Reading an antibody interface on a bacterial nucleotidyl transferase domain

A leucine one step from the end of the target chain offers two kinds of grip: a greasy side chain and a backbone that can form hydrogen bonds. It belongs to a bacterial polymerase nucleotidyl transferase domain-containing protein. Every structure and outcome here comes from computation, and no affinity has been measured.

Target: MKITKDKNLKIFIDQLRKHFGRNLKKIILFGSRARGDYTDDSDYDFILIFDEVTPQIKNKLDGLCLEMLLEHEMVISDFALTEEDLERKRYEPFIMNAKREGVLL

Starting antibody Fv: VH: QVQLVQSGAEVKKPGASVKVSCKASGYKFTDLSMHWVRQAPGQGLEWIGEFFLFLDRPNYNEKFKSKATMTVDTSTNTAYMELSSLRSEDTAVYYCASDDEDHTYLGFAYWGQGTLVTVSS VL: DIQMTQSPSSLSASVGDRVTITCSASSSVLYLYWYQQKPGKAPKLLIYDTSNLQSGVPSRFSGSGSGTDYTFTISSLQPEDIATYYCQQYSIGNPTFGQGTKVEIK

Predicted complex (target, then binder):
Amino acid sequence: MKITKDKNLKIFIDQLRKHFGRNLKKIILFGSRARGDYTDDSDYDFILIFDEVTPQIKNKLDGLCLEMLLEHEMVISDFALTEEDLERKRYEPFIMNAKREGVLL
Amino acid sequence: QVQLVQSGAEVKKPGASVKVSCKASGYKFTDLSMHWVRQAPGQGLEWIGEFFLFLDRPNYNEKFKSKATMTVDTSTNTAYMELSSLRSEDTAVYYCASDDEDHTYLGFAYWGQGTLVTVSS
Amino acid sequence: DIQMTQSPSSLSASVGDRVTITCSASSSVLYLYWYQQKPGKAPKLLIYDTSNLQSGVPSRFSGSGSGTDYTFTISSLQPEDIATYYCQQYSIGNPTFGQGTKVEIK
């Protein structure tokens, strides 16, 4: 079945851009939602690339993810990284998965 | 101000290959996703695929996966698309396009001037 | 793939007229864009994410809609607006374009 795009995904992406502006450089979706082999209960797996990752950014991001869970039943698993973090972690499985199967949003 | 400049028109025989180039300037090349779009004469626009420069990986429309090969050369800020086993129905203008550096919701803010590929016997 | 159906396929209107083009998606989309293409030229992005004007685009152009149904409007048609207009959706799958709407002056 060809699944229509989830409007909750758009809500999340729009909120990310609204809250973080130019500090958020890249939004990478990976995992089953990027591959297309997801179920309705599958998490949305993200790598989010920022200029810098501060406690303030992580707190705001955690709040947004909680809002998406509570109001939209959307389960988000996110990794907030810089480009330096991405290079340093380049052999970690989730980075390798995102490089192989990820899509930029 | 980003500029995308494409290679010139090509005339090919059926069964040949062609490689179209798209040189980017005025922007950090690695921050782009480079898209390729075709337009057959008198027809609409058709998305062929994209190259995620940040991921160093192409993402093809399945329809074109055996026809098109997308590559990039970051040393010259140039994207390439090679079309193989050309047929007359591959006659079209081929565009490269990219989002803007603000990632304005993945819109194609910048377009090359187009490369006409004509396939005739 | 999500099919995008534009209506009408062509139209003819007078200078100063309000022009409306619709775009219907076979399923919900993430983002919806409108492009203008003049003969022999590349498409030009006019509107991104449904209703936002690209920089340098005159305010007579507007867009609206949600879900599967989207509308593009030229509030007062000008001679330089003669072109073919395309909608384009973005989703996780392939981006797809409408078939185009040719706009002419009577």

HC and LC mark the binder's heavy and light chains, each numbered sequentially. That leucine is target Leu104. In the starting model, HC Phe52 and Phe54 rest against it, and LC Tyr90 hydrogen-bonds to its backbone. HC Arg57 holds the neighbouring target backbone, while LC Leu30, Tyr31 and Asp49 meet the helix carrying target Lys10. Each variant is built on the current lead and compared with it.

1. Would HC p.Leu55Ser, p.Arg57Leu and p.Tyr105Leu make a stronger or weaker binder? Prediction: Much weaker, so the starting design remains the current lead. HC Leu55 originally lies against target Gly102, HC Arg57 hydrogen-bonds to the backbone of target Lys99, Arg100 and Gly102, and HC Tyr105 makes no consistent contact. A leucine side chain cannot supply those bonds, a plausible cost, but the variant has no reliable docking to inspect.

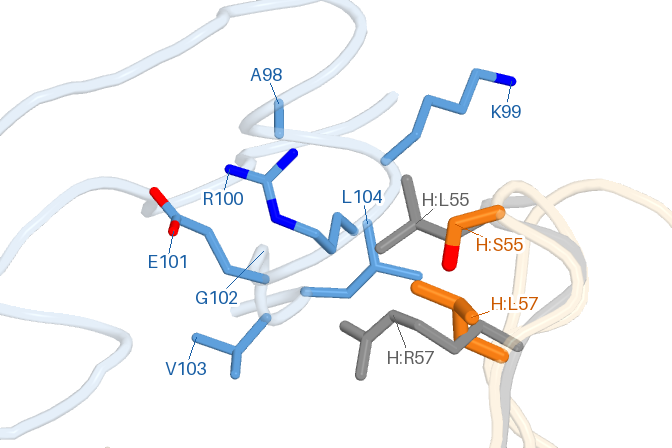
HC p.Arg57Leu and p.Leu55Ser are overlaid on the earlier pose beside target Ala98 to Leu104, with old side chains gray, new ones orange and target residues blue. Only one of the repeated predictions is pictured each time, with dashes for its possible hydrogen bonds; the text goes by what most predictions agree on, which may be fewer bonds.

2. Do HC p.Leu55Asp and p.Arg57Asp disrupt association with the target? Prediction: Yes, severely, and both are dropped. The model cannot place this variant with confidence. Backbone carbonyls welcome arginine's hydrogen-bond donors, whereas aspartate is short, negative and has none to offer. Nearby target Glu101 may also repel the new charges.

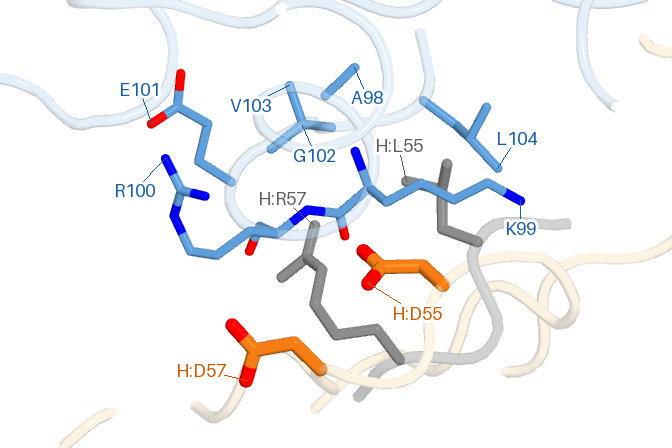
HC p.Arg57Asp and p.Leu55Asp are overlaid on the earlier pose near target Lys99 to Gly102.

3. Should we worry that HC p.Leu55Phe, HC p.Asp102Tyr and LC p.Ser91Asn might wreck binding? Prediction: No, they should enhance it, and this becomes the current lead. Where leucine met only target Gly102, HC Phe55 also reaches Ile28, Ala98, Lys99, Val103 and Leu104. Its broad ring seems well suited to this largely nonpolar patch. HC Tyr102 trades a salt bridge with target Arg22 for packing, and LC Asn91 newly grazes target Ile3 and Asp6. The three replacements share the credit.

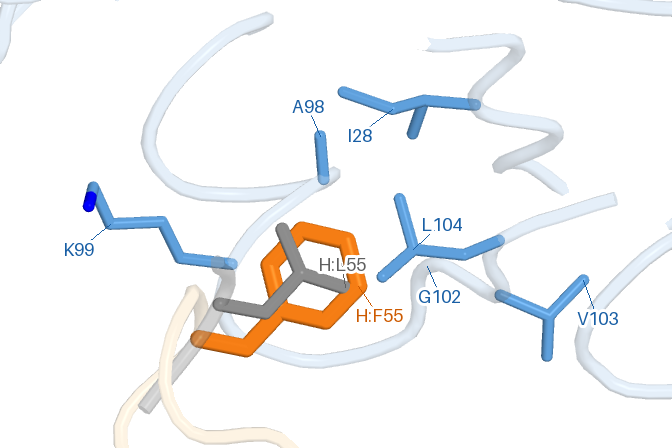
HC p.Leu55Phe is shown with target Ile28, Ala98, Lys99, Gly102, Val103 and Leu104.

4. Do HC p.His103Gln and LC p.Asp49Glu favour or disfavour binding? Prediction: They strongly disfavour it, and neither is kept. In the current lead, HC His103 rests against target Lys26 and Leu104, and LC Asp49 forms a salt bridge with target Lys10. Glutamine lacks the flat ring, and glutamate carries its charge farther out. Either could spoil the fit, but no dependable pose emerges to say which.

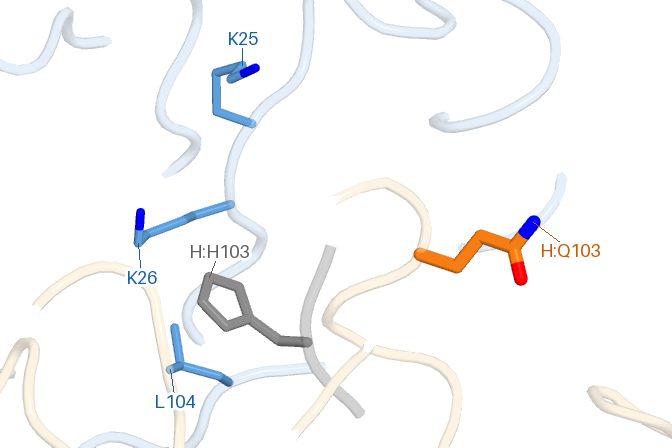
HC p.His103Gln is overlaid on the earlier pose with target Lys25, Lys26 and Leu104.

5. Do HC p.Ser33Thr and p.Thr104Asn sacrifice binding strength? Prediction: No, strength improves, and both join the current lead. HC Asn104 keeps threonine's hydrogen bond to the backbone of target Leu104 and its contact with Leu105. HC Thr33, a methyl group larger than serine, now brushes target Leu104. These modest changes do not clearly explain the gain.

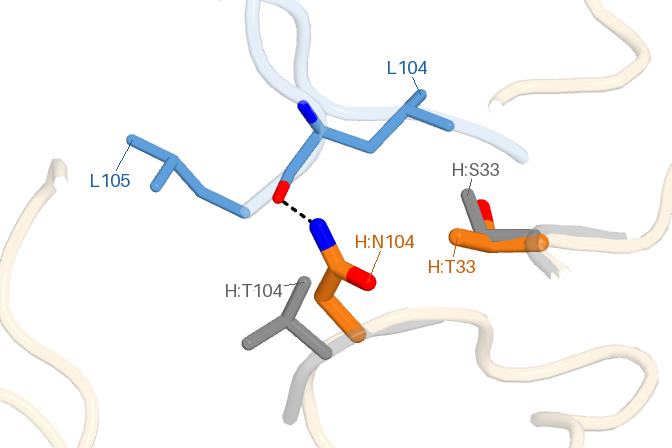
HC p.Thr104Asn and p.Ser33Thr appear beside target Leu104 and Leu105.

6. With HC p.Asn104Phe and p.Tyr105Lys, would you call the binder stronger or weaker? Prediction: Far weaker, so the current lead stands. HC Phe104 still touches target Leu105 but loses the backbone bond to Leu104, which both threonine and asparagine could make. HC Tyr105 had settled against target Arg17, whereas lysine only skims it and brings a like charge. Both losses probably matter.

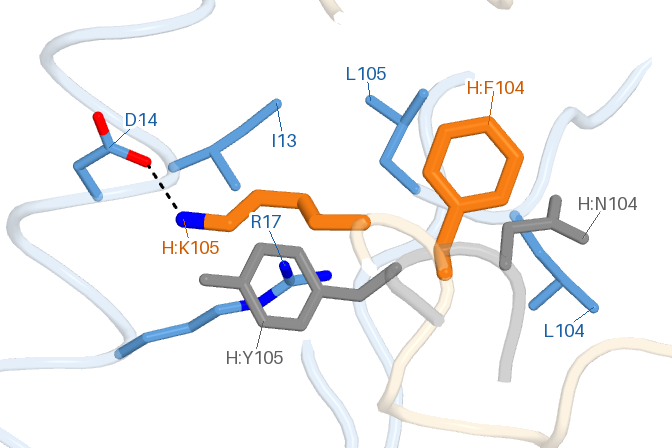
HC p.Asn104Phe and p.Tyr105Lys are drawn with target Ile13, Asp14, Arg17, Leu104 and Leu105.

7. Is association disrupted by HC p.Asp31Ser, HC p.Phe55Tyr and LC p.Tyr31Leu? Prediction: Yes, badly, and all are discarded. The new placement is uncertain, so we can only reason from the old contacts. Serine gives up HC Asp31's salt bridge to target Lys26. Leucine cannot make LC Tyr31's hydrogen bond to target Arg17. Tyrosine at HC position 55 introduces a hydroxyl into the patch around target Ile28.

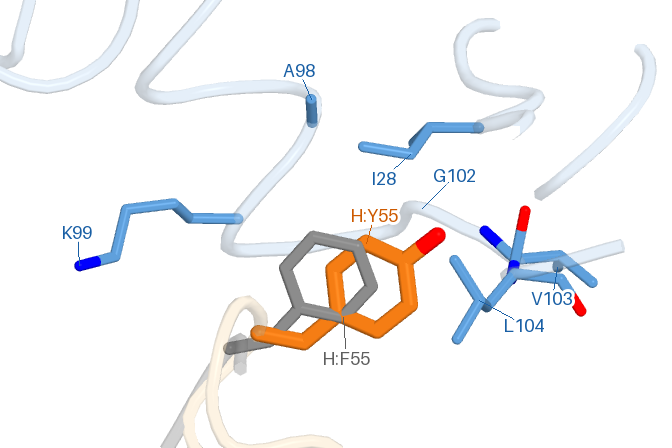
HC p.Phe55Tyr is shown near target Ile28, Ala98, Val103 and Leu104.

8. Are HC p.Arg57Tyr and LC p.Asn91Arg cause for concern? Prediction: Yes, binding worsens sharply, and the current lead is unchanged. Tyrosine's lone hydroxyl is unlikely to reproduce HC Arg57's backbone bonds. LC Asn91, which in the current lead hydrogen-bonds to the backbone of target Thr4, becomes long and charged. With no trustworthy pose, the blame cannot be divided.

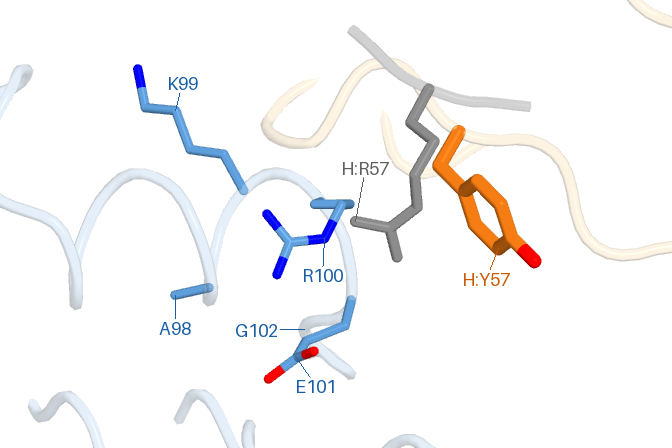
HC p.Arg57Tyr is drawn beside target Ala98 to Gly102.

9. Is binding favoured or disfavoured by HC p.Arg57Val and LC p.Leu30Trp? Prediction: It is heavily disfavoured, and the pair is set aside. The binder shifts, and HC Val57 keeps none of arginine's contacts. LC Trp30 retains target Leu9 and Lys10, leaves Ile13, and reaches Ile3 and Thr4, bonding to the latter's backbone. Meanwhile HC Phe55 loses target Gly102 and Val103. New contacts at one edge apparently cannot repay a loosened hold on the target's tail.

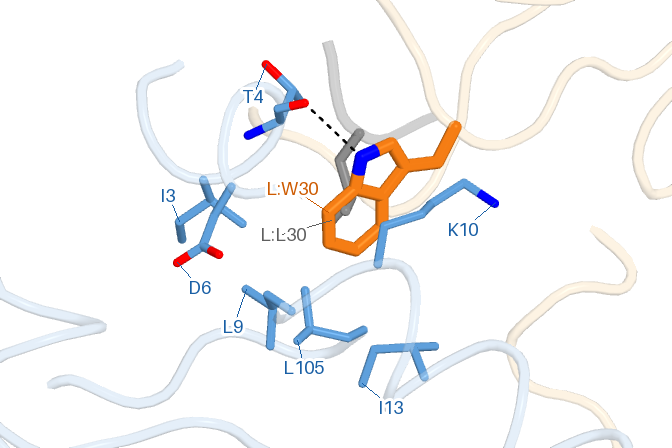
LC p.Leu30Trp appears with target Ile3, Thr4, Leu9, Lys10 and Ile13.

10. Is strength sacrificed by HC p.Phe54Leu, p.Phe55Tyr and p.Arg57Thr? Prediction: Yes, a great deal, so none is carried forward. HC Phe54 lies against target Lys26, Ile28 and Leu86, and leucine offers less surface to cover them. Tyrosine adds polarity next door, and threonine is probably too short for arginine's backbone bonds. This remains inference, since the variant finds no convincing placement.

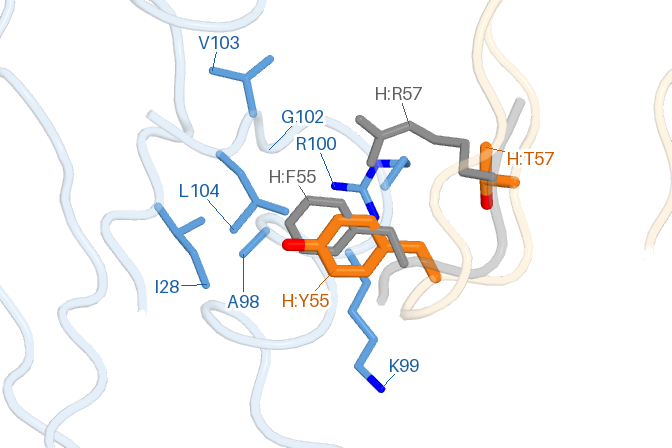
HC p.Phe55Tyr and p.Arg57Thr are overlaid on the earlier pose near target Ile28, Lys99, Arg100 and Gly102.

11. If HC p.Phe52Ile and LC p.Pro95Tyr are made, is the result stronger or weaker? Prediction: Stronger, giving a new current lead. HC Phe52 no longer had a consistent target contact, and isoleucine lightly touches target Gly102 and Leu104. LC position 95 has no lasting contact as either proline or tyrosine. The contacts explain little here, though the replacements may help the binder's own loops settle.

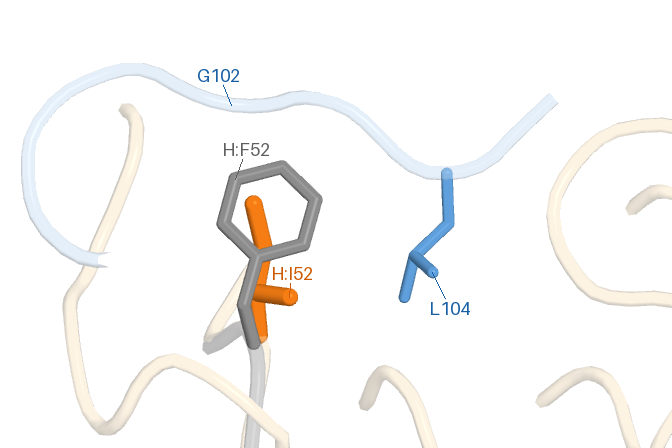
HC p.Phe52Ile is shown with target Gly102 and Leu104.

12. Do LC p.Ser27Trp and p.Tyr31Met disrupt association? Prediction: Yes, markedly, and both are rejected. LC Trp27 gains a contact with target Lys5 that serine lacked. However, LC Tyr31 lay against target Lys10 and Leu105, and methionine merely grazes Arg17. Farther away, HC Asp31 loses its salt bridge to target Lys26. The tyrosine ring may help seat the whole binder.

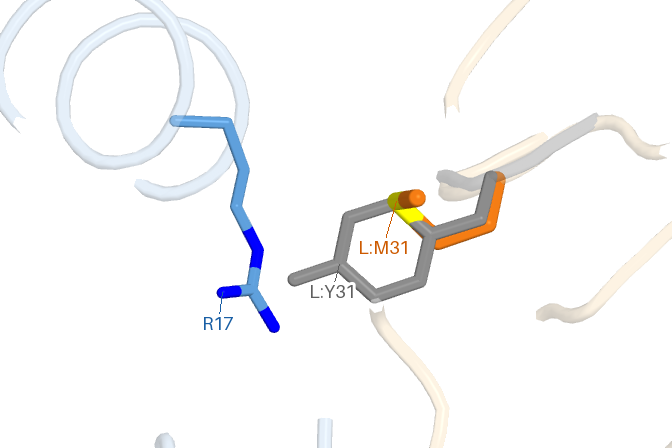
LC p.Tyr31Met is shown near target Arg17, with the old binder overlaid on the new pose.

13. Should we fear for binding with LC p.Asn91Pro and p.Ile92Val? Prediction: Yes, it deteriorates greatly, and the current lead stays. LC Ile92 touches target Leu29, Ala34, Val103 and Leu105. The shorter valine keeps the last two but exchanges the others for Ile3, and the binder moves. LC Pro91 brushes target Thr4, where asparagine now had no regular contact. Reduced reach, a constrained loop or both could be responsible.

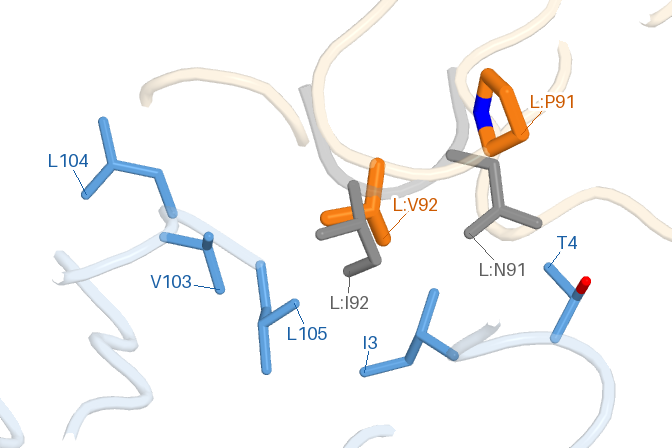
LC p.Ile92Val and p.Asn91Pro are shown near target Ile3, Thr4, Val103 and Leu105, with the old binder overlaid on the new pose.

14. Would HC p.Tyr105Trp, LC p.Leu30Phe and LC p.Tyr90Arg favour or disfavour binding? Prediction: They disfavour it by a wide margin and are not retained. HC Trp105 still meets target Arg17. LC Phe30 keeps leucine's partners, adding target Thr4 and a backbone hydrogen bond to Lys10. LC Arg90 swaps packing against target Leu105 for a bond to the Leu104 backbone. Yet the binder shifts, parting HC Phe54 from target Leu104 and HC Phe55 from Ala98, which may outweigh the gains.

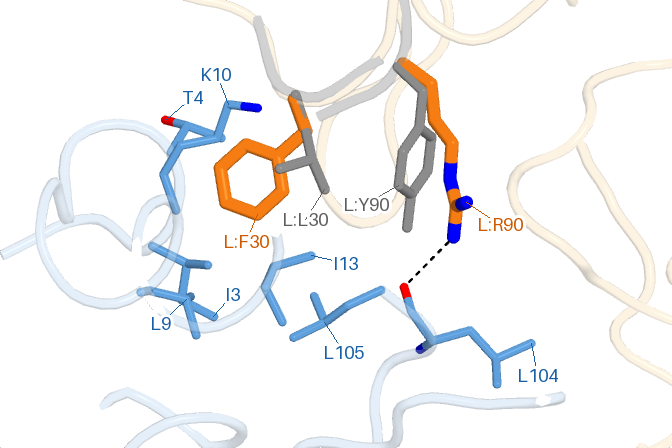
LC p.Leu30Phe and p.Tyr90Arg are shown with target Leu9, Lys10, Ile13, Leu104 and Leu105, with the old binder overlaid on the new pose.

15. Do HC p.Thr33Ala, HC p.Phe55Leu and LC p.Asn91Ser cost binding strength? Prediction: Yes, some strength is lost, and the current lead holds. Back as leucine, HC position 55 keeps target Lys99 and Gly102 but releases Ile28, Ala98, Val103 and Leu104. HC position 33 has no consistent contact either way, and LC Ser91 only skims target Ile3. The missing ring is the likeliest cause, although it is not tested alone.

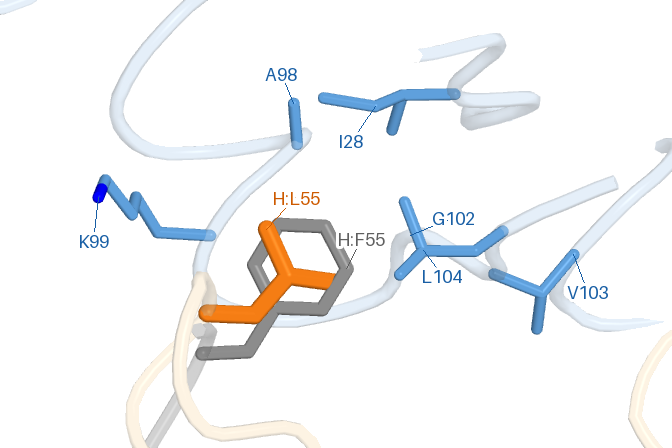
HC p.Phe55Leu appears with target Ile28, Ala98, Lys99, Gly102, Val103 and Leu104.

16. Do HC p.Phe55Tyr and LC p.Leu30Asp give a stronger or weaker binder? Prediction: Very much weaker, and neither is adopted. The docking becomes unreliable. LC Leu30 rests against target Leu9, Lys10 and Ile13, a mostly greasy surface that should suit aspartate poorly. Tyrosine at HC position 55 again accompanies a steep decline, perhaps because its hydroxyl fits badly, but it always comes with other replacements.

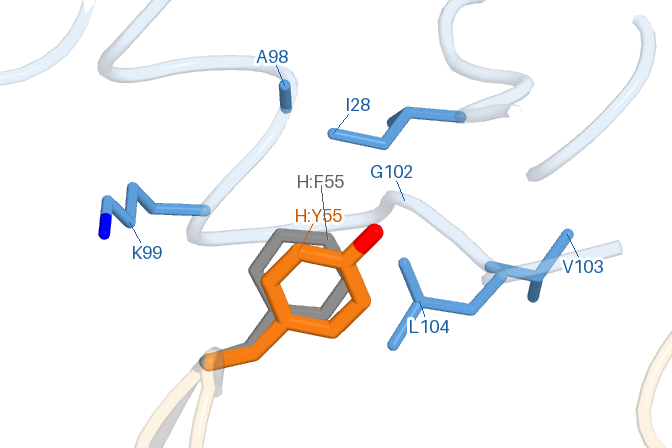
HC p.Phe55Tyr is overlaid on the earlier pose near target Ile28, Ala98, Val103 and Leu104.

The best design overall is variant 11, predicted to bind far better than the start and with a confidently modelled interface. It carries HC p.Ser33Thr, p.Phe52Ile, p.Leu55Phe, p.Asp102Tyr and p.Thr104Asn, plus LC p.Ser91Asn and p.Pro95Tyr.

Final design: VH: QVQLVQSGAEVKKPGASVKVSCKASGYKFTDLTMHWVRQAPGQGLEWIGEFILFFDRPNYNEKFKSKATMTVDTSTNTAYMELSSLRSEDTAVYYCASDDEYHNYLGFAYWGQGTLVTVSS VL: DIQMTQSPSSLSASVGDRVTITCSASSSVLYLYWYQQKPGKAPKLLIYDTSNLQSGVPSRFSGSGSGTDYTFTISSLQPEDIATYYCQQYNIGNYTFGQGTKVEIK

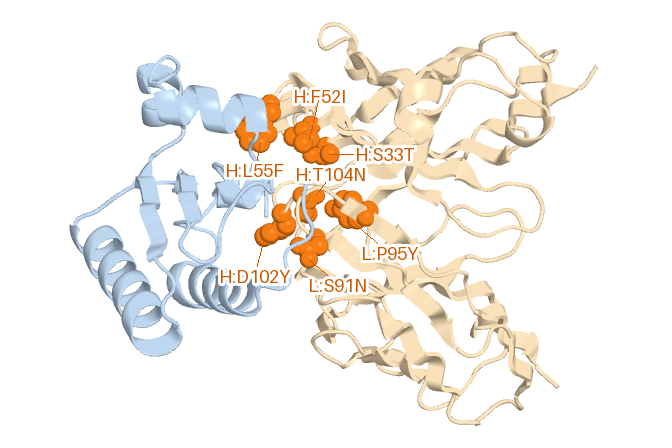
The final complex has the target in pale blue, the binder in pale orange and the side chains that differ from the start as orange spheres.

What does this target want? The predictions favour enclosing its tail with nonpolar side chains while hydrogen-bonding to the backbone. That means phenylalanines at HC 54 and 55 around target Leu104, arginine at HC 57 for the backbone of target Lys99, Arg100 and Gly102, and a small polar residue at HC 104 for the Leu104 backbone. HC His103 also covers target Leu104, while LC Tyr31, Tyr90 and Ile92 gather around Leu105.

Around this core, the predictions favour LC Leu30 against target Leu9 and Ile13, HC Tyr105 against target Arg17, and aspartates at HC 31 and LC 49 for target Lys26 and Lys10. They argue against replacing HC Arg57, putting polar groups at HC 55, and adding bulk or charge at LC 30. Because replacements always came in groups, these preferences are inferences, best supported where a pattern recurs.